# Fitting a nanobody to a YCII-related domain

The site on this bacterial YCII-related domain-containing protein posed a mixed chemical problem. Hydrophobic side chains lay beside acidic loops and glycine-bearing strands, so a binder had to cover nonpolar surface while leaving nearby charges and backbone groups with suitable partners.

Target sequence: MTHYLISFPSSAMVIPEGEFDQVVADSHAVIEEAKQAGVYVFGGGIDETVAPVMVSGQGIVTEGTYPQTRTIEGGYTVLNLPTREAAIEWAAKIATACRCAQELRAFGFDPAS

Starting nanobody (VHH) sequence: QVQLVESGGGLVQAGGSLRLSCAASGFTISGTQMNWFRRAPGKEREFVAAISGDGGSTMYTDSVQGRFTISRDHAKNTVSLQMNSLRPEDTAVYYCAAVLFGSSGLGKYWGQGTRVTVSA

The two are predicted to dock like this:
Amino acid sequence: MTHYLISFPSSAMVIPEGEFDQVVADSHAVIEEAKQAGVYVFGGGIDETVAPVMVSGQGIVTEGTYPQTRTIEGGYTVLNLPTREAAIEWAAKIATACRCAQELRAFGFDPAS
Amino acid sequence: QVQLVESGGGLVQAGGSLRLSCAASGFTISGTQMNWFRRAPGKEREFVAAISGDGGSTMYTDSVQGRFTISRDHAKNTVSLQMNSLRPEDTAVYYCAAVLFGSSGLGKYWGQGTRVTVSA
């Protein structure tokens, strides 16, 4: 079992005319399917109305991000799955529901989590 | 605070042109799908045009195809609708809308609208 990150940037999502409610419903339905299959860990969209901040070890807060993640936004889903093939199949379901291709990455094992 | 403010509406004769503008604040339009809708008197709101978040796709309702052009200016954080060859049936209040993720998930955020009147 491996945790897989399935994600897309907001810019990749194209919502067809009149389909907004259906895209929301389809996305929720895929998440419910993952919950019923017992593979769902977490999912959500990055809140685009809240600007990112940097927080130091001293708790000092400044606006911004690292240059490499300046535009991190979009939808994110974490599933716990037995194989990469299963993860590709779930990513395809999510791609259909969200109307855009999904990026698939595997988390490394961390015994602390 | 997400805000969308439309401008550029007014009275124009048939065959004329107008350019509508939508100023966005509280988010960046870079990466956000932006839409124009309109509501004619006594009618339901209808889709007019959209531009995808990456700018690679535009969509138009059939009745405005070839006459209206949606575009955006990232430096000004604005989306525009160039309306050419206007007809009396284009008379409506035009609304800008943004599709973005918020605290309750994917949402649609609306402006107050700008009125366009096309006289015969």

All structures and binding outcomes described here were predictions, and none was checked by experiment. Residues were numbered sequentially along each chain, without an antibody numbering scheme.

In the starting model, the binder's CDR3 loop placed F101 against target F8, G45, E48, G74 and G75, while V99, L106 and K108 gathered around F20 on a target helix. In CDR1, G31 and Q33 hydrogen-bonded to the target backbone at S11 and I15, respectively. Each mutant was made from the working design, the best sequence up to that point, and compared with it.

## The middle of CDR3

The first edit was G to D at position 102, where the binder's glycine had only grazed target D47 and T49. Computed binding went up, and the mutant became the working design. The aspartate lay loosely beside target G43, G44 and G45, and binder F101 gained a backbone-to-backbone hydrogen bond with G45. Since D102 itself touched so little, the benefit probably came from a reseating of the loop.

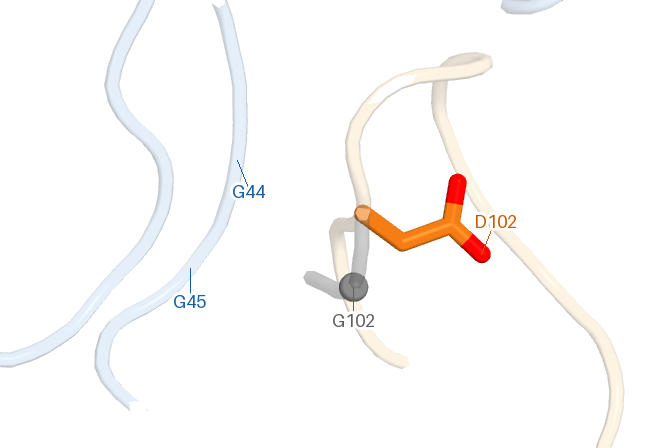
G to D at position 102, with the old binder laid onto the new pose, the old residue in gray, the new side chain in orange and target G44 and G45 in blue. These views use one predicted model apiece and draw its polar contacts as dashes; the text counts only contacts that most of the models share.

Binder S104 made glancing contact with target S27, H28 and I31. With S to T at position 104, computed binding stayed about level, and serine was retained. Threonine brushed the same residues, suggesting that its extra methyl group found little to pack against.

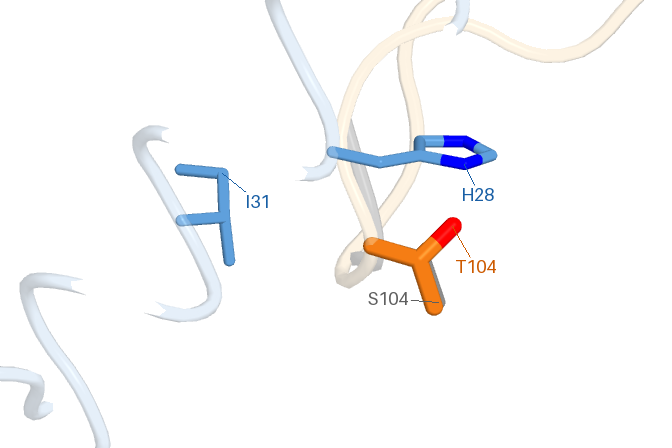
S to T at position 104, beside target H28 and I31.

The edit S to Y at position 103 replaced a serine that, in the working design, made a backbone hydrogen bond to target Y40. Computed binding went down. Tyrosine only skimmed target D47, binder F101 exchanged its hydrogen bond with G45 for packing, and binder L106 lost contact with target C98. The ring may have been too bulky for the loop's existing arrangement.

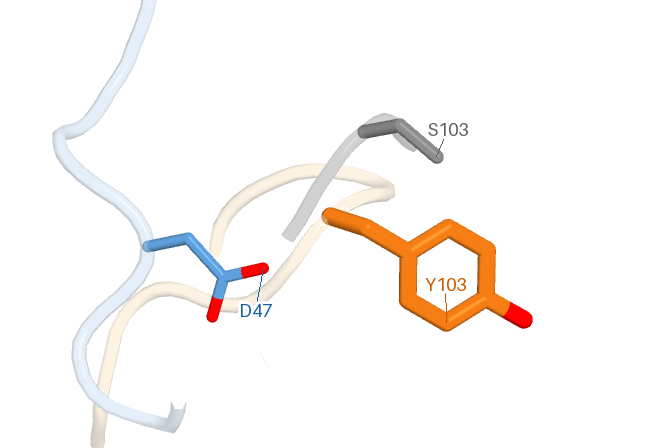
S to Y at position 103 near target D47, with the old binder laid onto the new pose.

Next, S to R at position 104 put a long, positively charged side chain where serine had lightly met target S27, H28 and I31. This lowered computed binding. Arginine found no stable partner, and the binder shifted, losing the hydrogen bond from its T28 to target E48 and the packing of its N35 and F37 on target F20. New contacts through binder L100 and F101 apparently did not repay the cost of accommodating arginine.

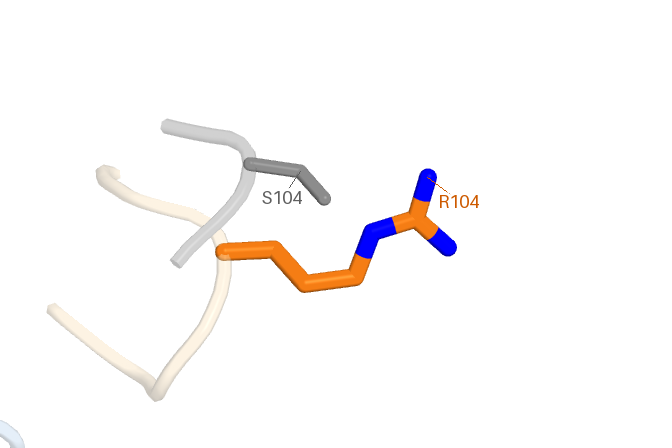
S to R at position 104, with the old binder laid onto the new pose.

The same lightly engaged side chain was removed altogether by S to G at position 104. Computed binding was essentially unchanged, and the edit was not kept. Glycine still grazed target S27, H28 and I31, so the position seemed to accept small residues without needing a hydroxyl group.

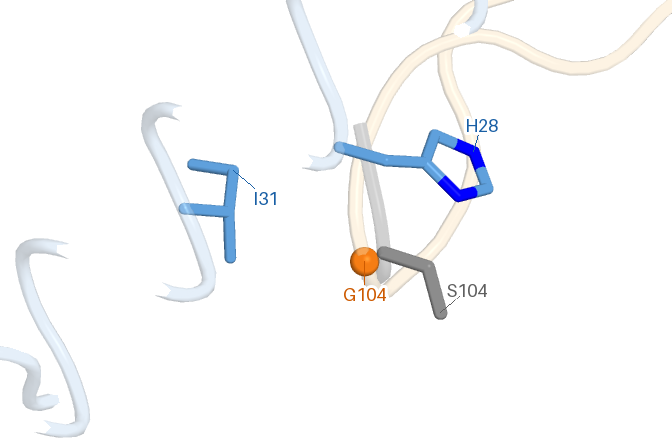
S to G at position 104, beside target H28 and I31.

## Contacts from CDR1 and CDR3

In CDR1, T to N at position 32 altered a residue that only just reached target S10. Computed binding held steady, and threonine stayed. Asparagine did form a hydrogen bond to S10, but such a bond may have done little more than replace bonds to water.

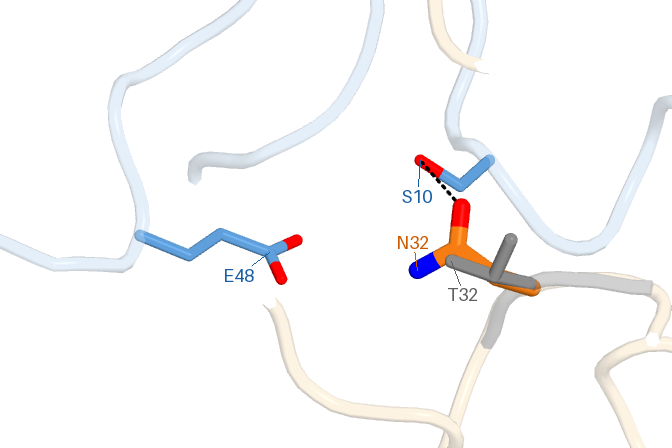
T to N at position 32, with target S10 and E48.

Back in CDR3, S to F at position 103 put a nonpolar ring on the residue whose backbone bonded to target Y40. Computed binding fell sharply. The backbone now bonded to target D47, and in the shifted pose binder T28 lost target E48 while N35 and F37 left target F20. Together with the tyrosine mutant, this suggested that a large aromatic group fitted poorly here.

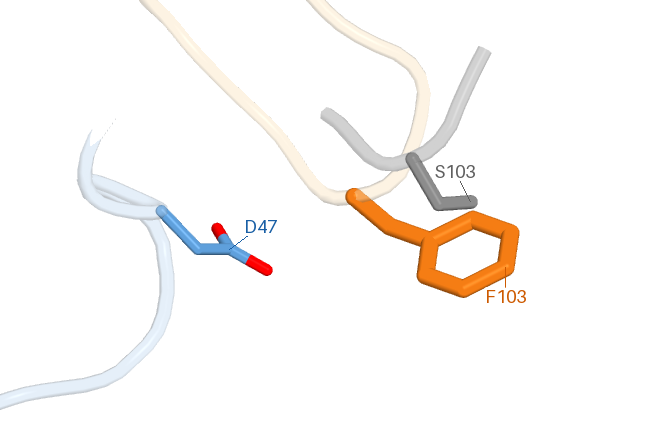
S to F at position 103 near target D47, with the old binder laid onto the new pose.

At the base of CDR3, binder A97 rested against target F20. The mutant carrying A to Y at position 97 had lower computed binding. Tyrosine still touched F20, but binder K108 and W110 no longer did, and Q33 lost its packing against target I15. The larger residue probably crowded its neighbours away from a shared surface.

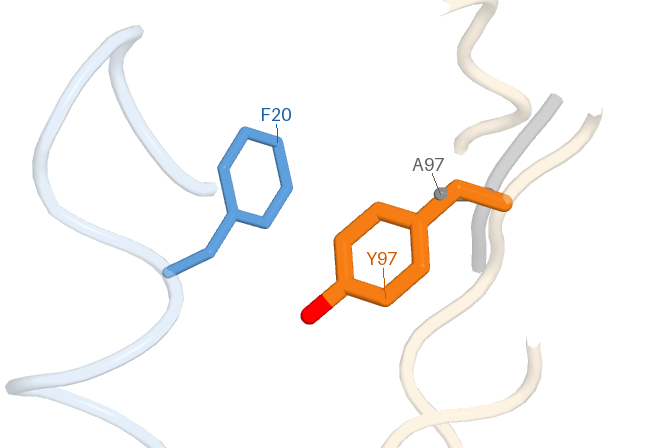
A to Y at position 97, against target F20.

Binder Q33 both lay against target I15 and hydrogen-bonded to its backbone. Shortening it, by Q to S at position 33, sent computed binding far down. Serine bonded to the backbone of target M13 instead, and the pose moved, drawing binder N35 and F37 off target F20. Serine was probably too short to reach glutamine's partner.

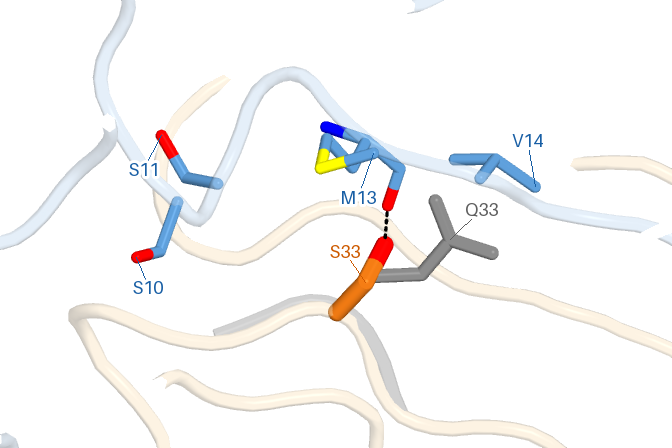
Q to S at position 33 with target S10, S11, M13 and V14, the old binder laid onto the new pose.

The edit G to S at position 31 added a small side chain to a residue joined to target S11 by a backbone-to-backbone hydrogen bond. It made no appreciable difference to computed binding and was not carried forward. The bond persisted, as might be expected of an interaction that used no side-chain atoms.

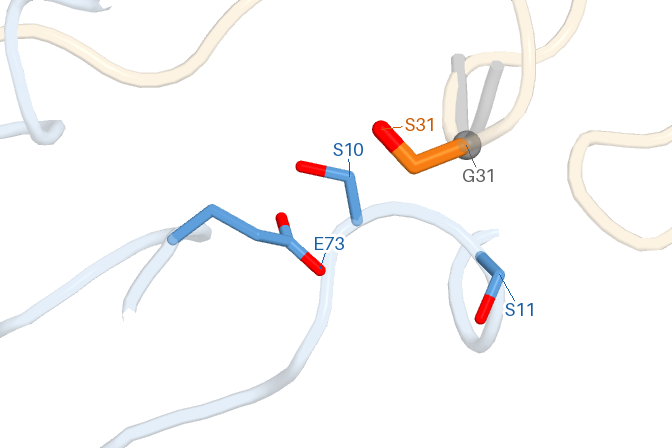
G to S at position 31, with target S10, S11 and E73.

With Q to M at position 33, the glutamine bonded to the backbone of target I15 gave way to a nonpolar residue of similar length. The drop in computed binding was large. Methionine nestled against target V14 and I15 without the hydrogen bond, and binder A97 lost contact with target F20. Reach and packing apparently could not substitute for the amide.

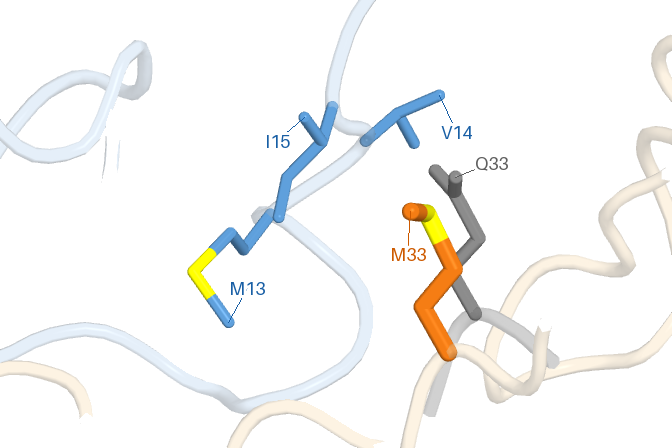
Q to M at position 33, with target M13, V14 and I15.

## The target helix and its neighbouring loop

Binder V99 sat against a hydrophobic patch formed by target I15, F20 and V24. After V to Y at position 99, computed binding rose, and this mutant, which also carried D102, became the working design. Tyrosine lay against I15 and F20 in a shifted pose. Binder V2, L100 and F101 gained packing on target T49, E48 and G45, respectively, while T28 lost its hydrogen bond and Q33 and N35 lost packing. The aromatic ring may have covered the patch better, although its effect could not be separated from that of the shift.

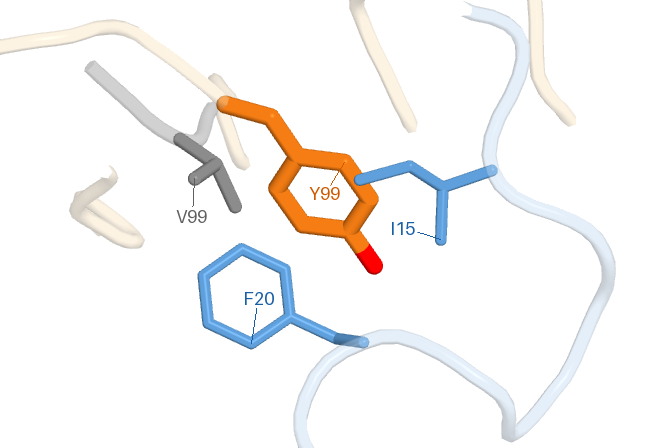
V to Y at position 99 against target I15 and F20, with the old binder laid onto the new pose.

The edit L to G at position 106 removed a binder side chain that covered target F20 and V24. Computed binding went down steeply. No reliable pose emerged, so the new contacts could not be described. Lost hydrophobic burial and a more flexible loop were both plausible causes.

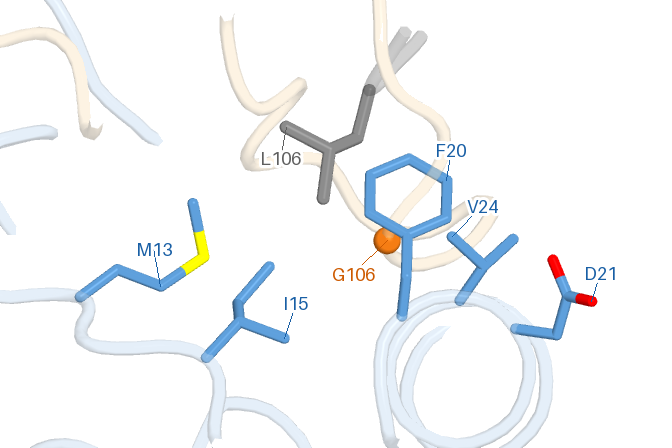
L to G at position 106, with the mutant laid onto the earlier design's pose beside target M13, I15, F20, D21 and V24.

A smaller, more polar ring replaced the tyrosine lying on target I15 and F20 in the edit Y to H at position 99. Computed binding declined. Histidine touched the same residues, so the contacts alone did not explain the result, though its ring may have buried the nonpolar surface less effectively.

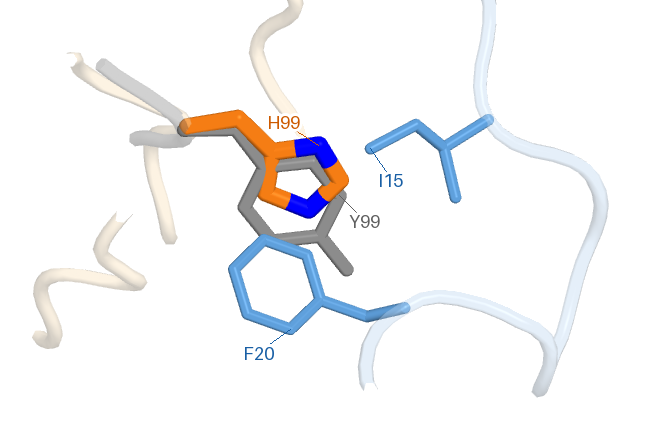
Y to H at position 99, against target I15 and F20.

In the working design, binder Q33 still hydrogen-bonded to the backbone of target I15. Making it shorter and acidic, by Q to D at position 33, greatly reduced computed binding. Aspartate rested on target V14 without that bond. Binder T32 gained a hydrogen bond to target E48, but V2, F101 and L106 each lost some packing. As with serine and methionine, the missing bond to I15 was the likely cause, since a charged carboxylate cannot act as a hydrogen-bond donor and aspartate has less reach.

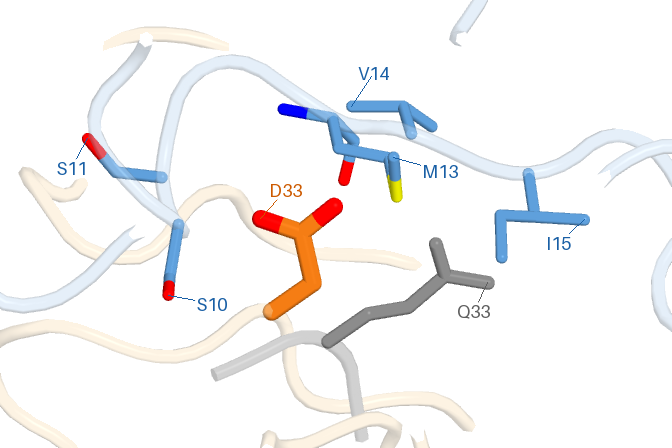
Q to D at position 33, with target S10, S11, M13, V14 and I15.

The edit L to Q at position 106 exchanged the leucine on target F20 and V24 for a polar residue of comparable size. Computed binding went down. Glutamine kept contact with F20 but lost V24. The penalty was milder than with glycine, suggesting that both bulk and nonpolar character contributed.

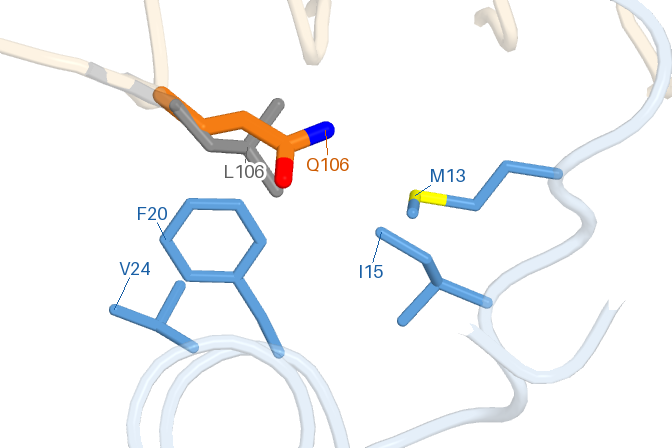
L to Q at position 106, with target M13, I15, F20 and V24.

With Y to P at position 99, the aromatic ring against target I15 and F20 was replaced by a residue that constrains the backbone. A large fall in computed binding followed. Proline touched target M13, I15 and F20, but the binder moved, and its V2, L100 and F101 lost their packing on target T49, E48 and G45. Proline probably altered the path of CDR3 at the expense of these other contacts.

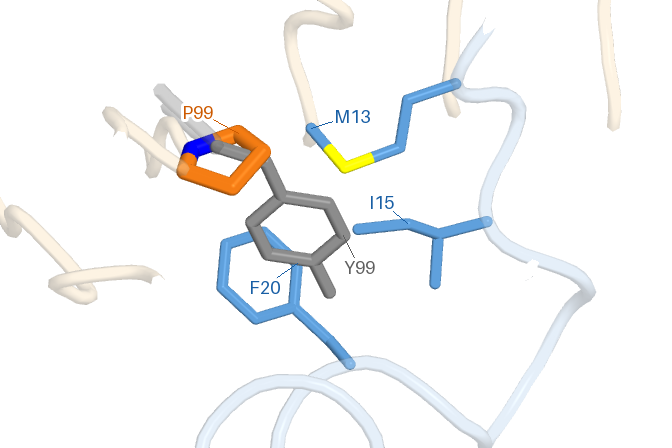
Y to P at position 99 with target M13, I15 and F20, the old binder laid onto the new pose.

In CDR2, G to Y at position 53 introduced a large ring where glycine had scarcely met target S11. Computed binding dropped steeply. Tyrosine packed against S11, and the contacts offered no clear explanation. Space may have been tight, or the loop may have needed a backbone shape that glycine adopts more easily.

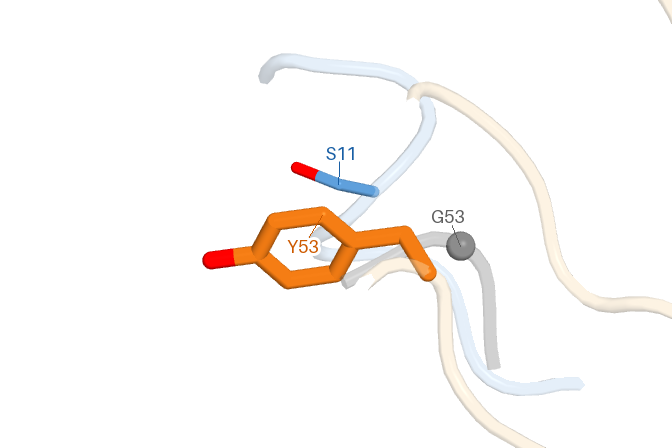
G to Y at position 53, beside target S11.

## The interface as a whole

The best design overall carried two edits, G to D at position 102 and V to Y at position 99. Its computed binding was higher than that of the starting nanobody, and its interface was predicted with moderate confidence.

Final sequence: QVQLVESGGGLVQAGGSLRLSCAASGFTISGTQMNWFRRAPGKEREFVAAISGDGGSTMYTDSVQGRFTISRDHAKNTVSLQMNSLRPEDTAVYYCAAYLFDSSGLGKYWGQGTRVTVSA

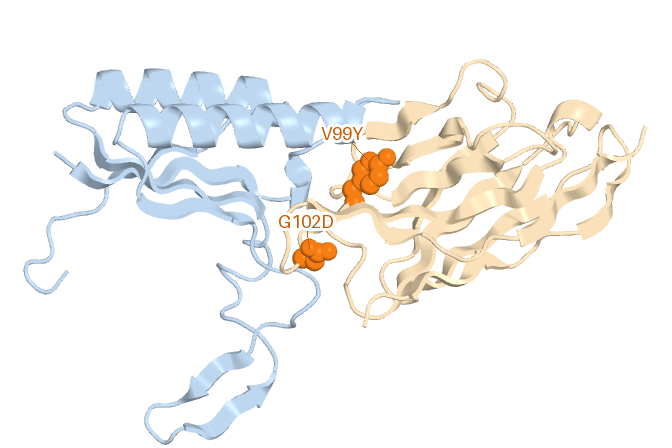
The final complex, with the target in pale blue, the binder in pale orange and the side chains that differ from the start as orange spheres.

The predictions favored a binder that covered target I15, F20 and V24 with substantial, largely nonpolar side chains. Of the residues tried, tyrosine served best at binder position 99 and leucine at 106. They also favored glutamine at 33, whose amide reached the backbone of target I15. Binder F101 lay against the glycine-bearing strands and made backbone hydrogen bonds with target E48, although it was never edited and its importance was inferred from contacts alone. Aspartate was preferred to glycine at 102, probably through its effect on the loop.

The predictions disfavored bulky replacements at binder positions 53, 97, 103 and 104, histidine and especially proline at 99, glycine or glutamine at 106, and every replacement tried at 33. Modest edits at 31, 32 and 104 were tolerated without benefit. In these models, an added contact was no guarantee of improvement, and each edit had to be judged together with its effects on the rest of the interface.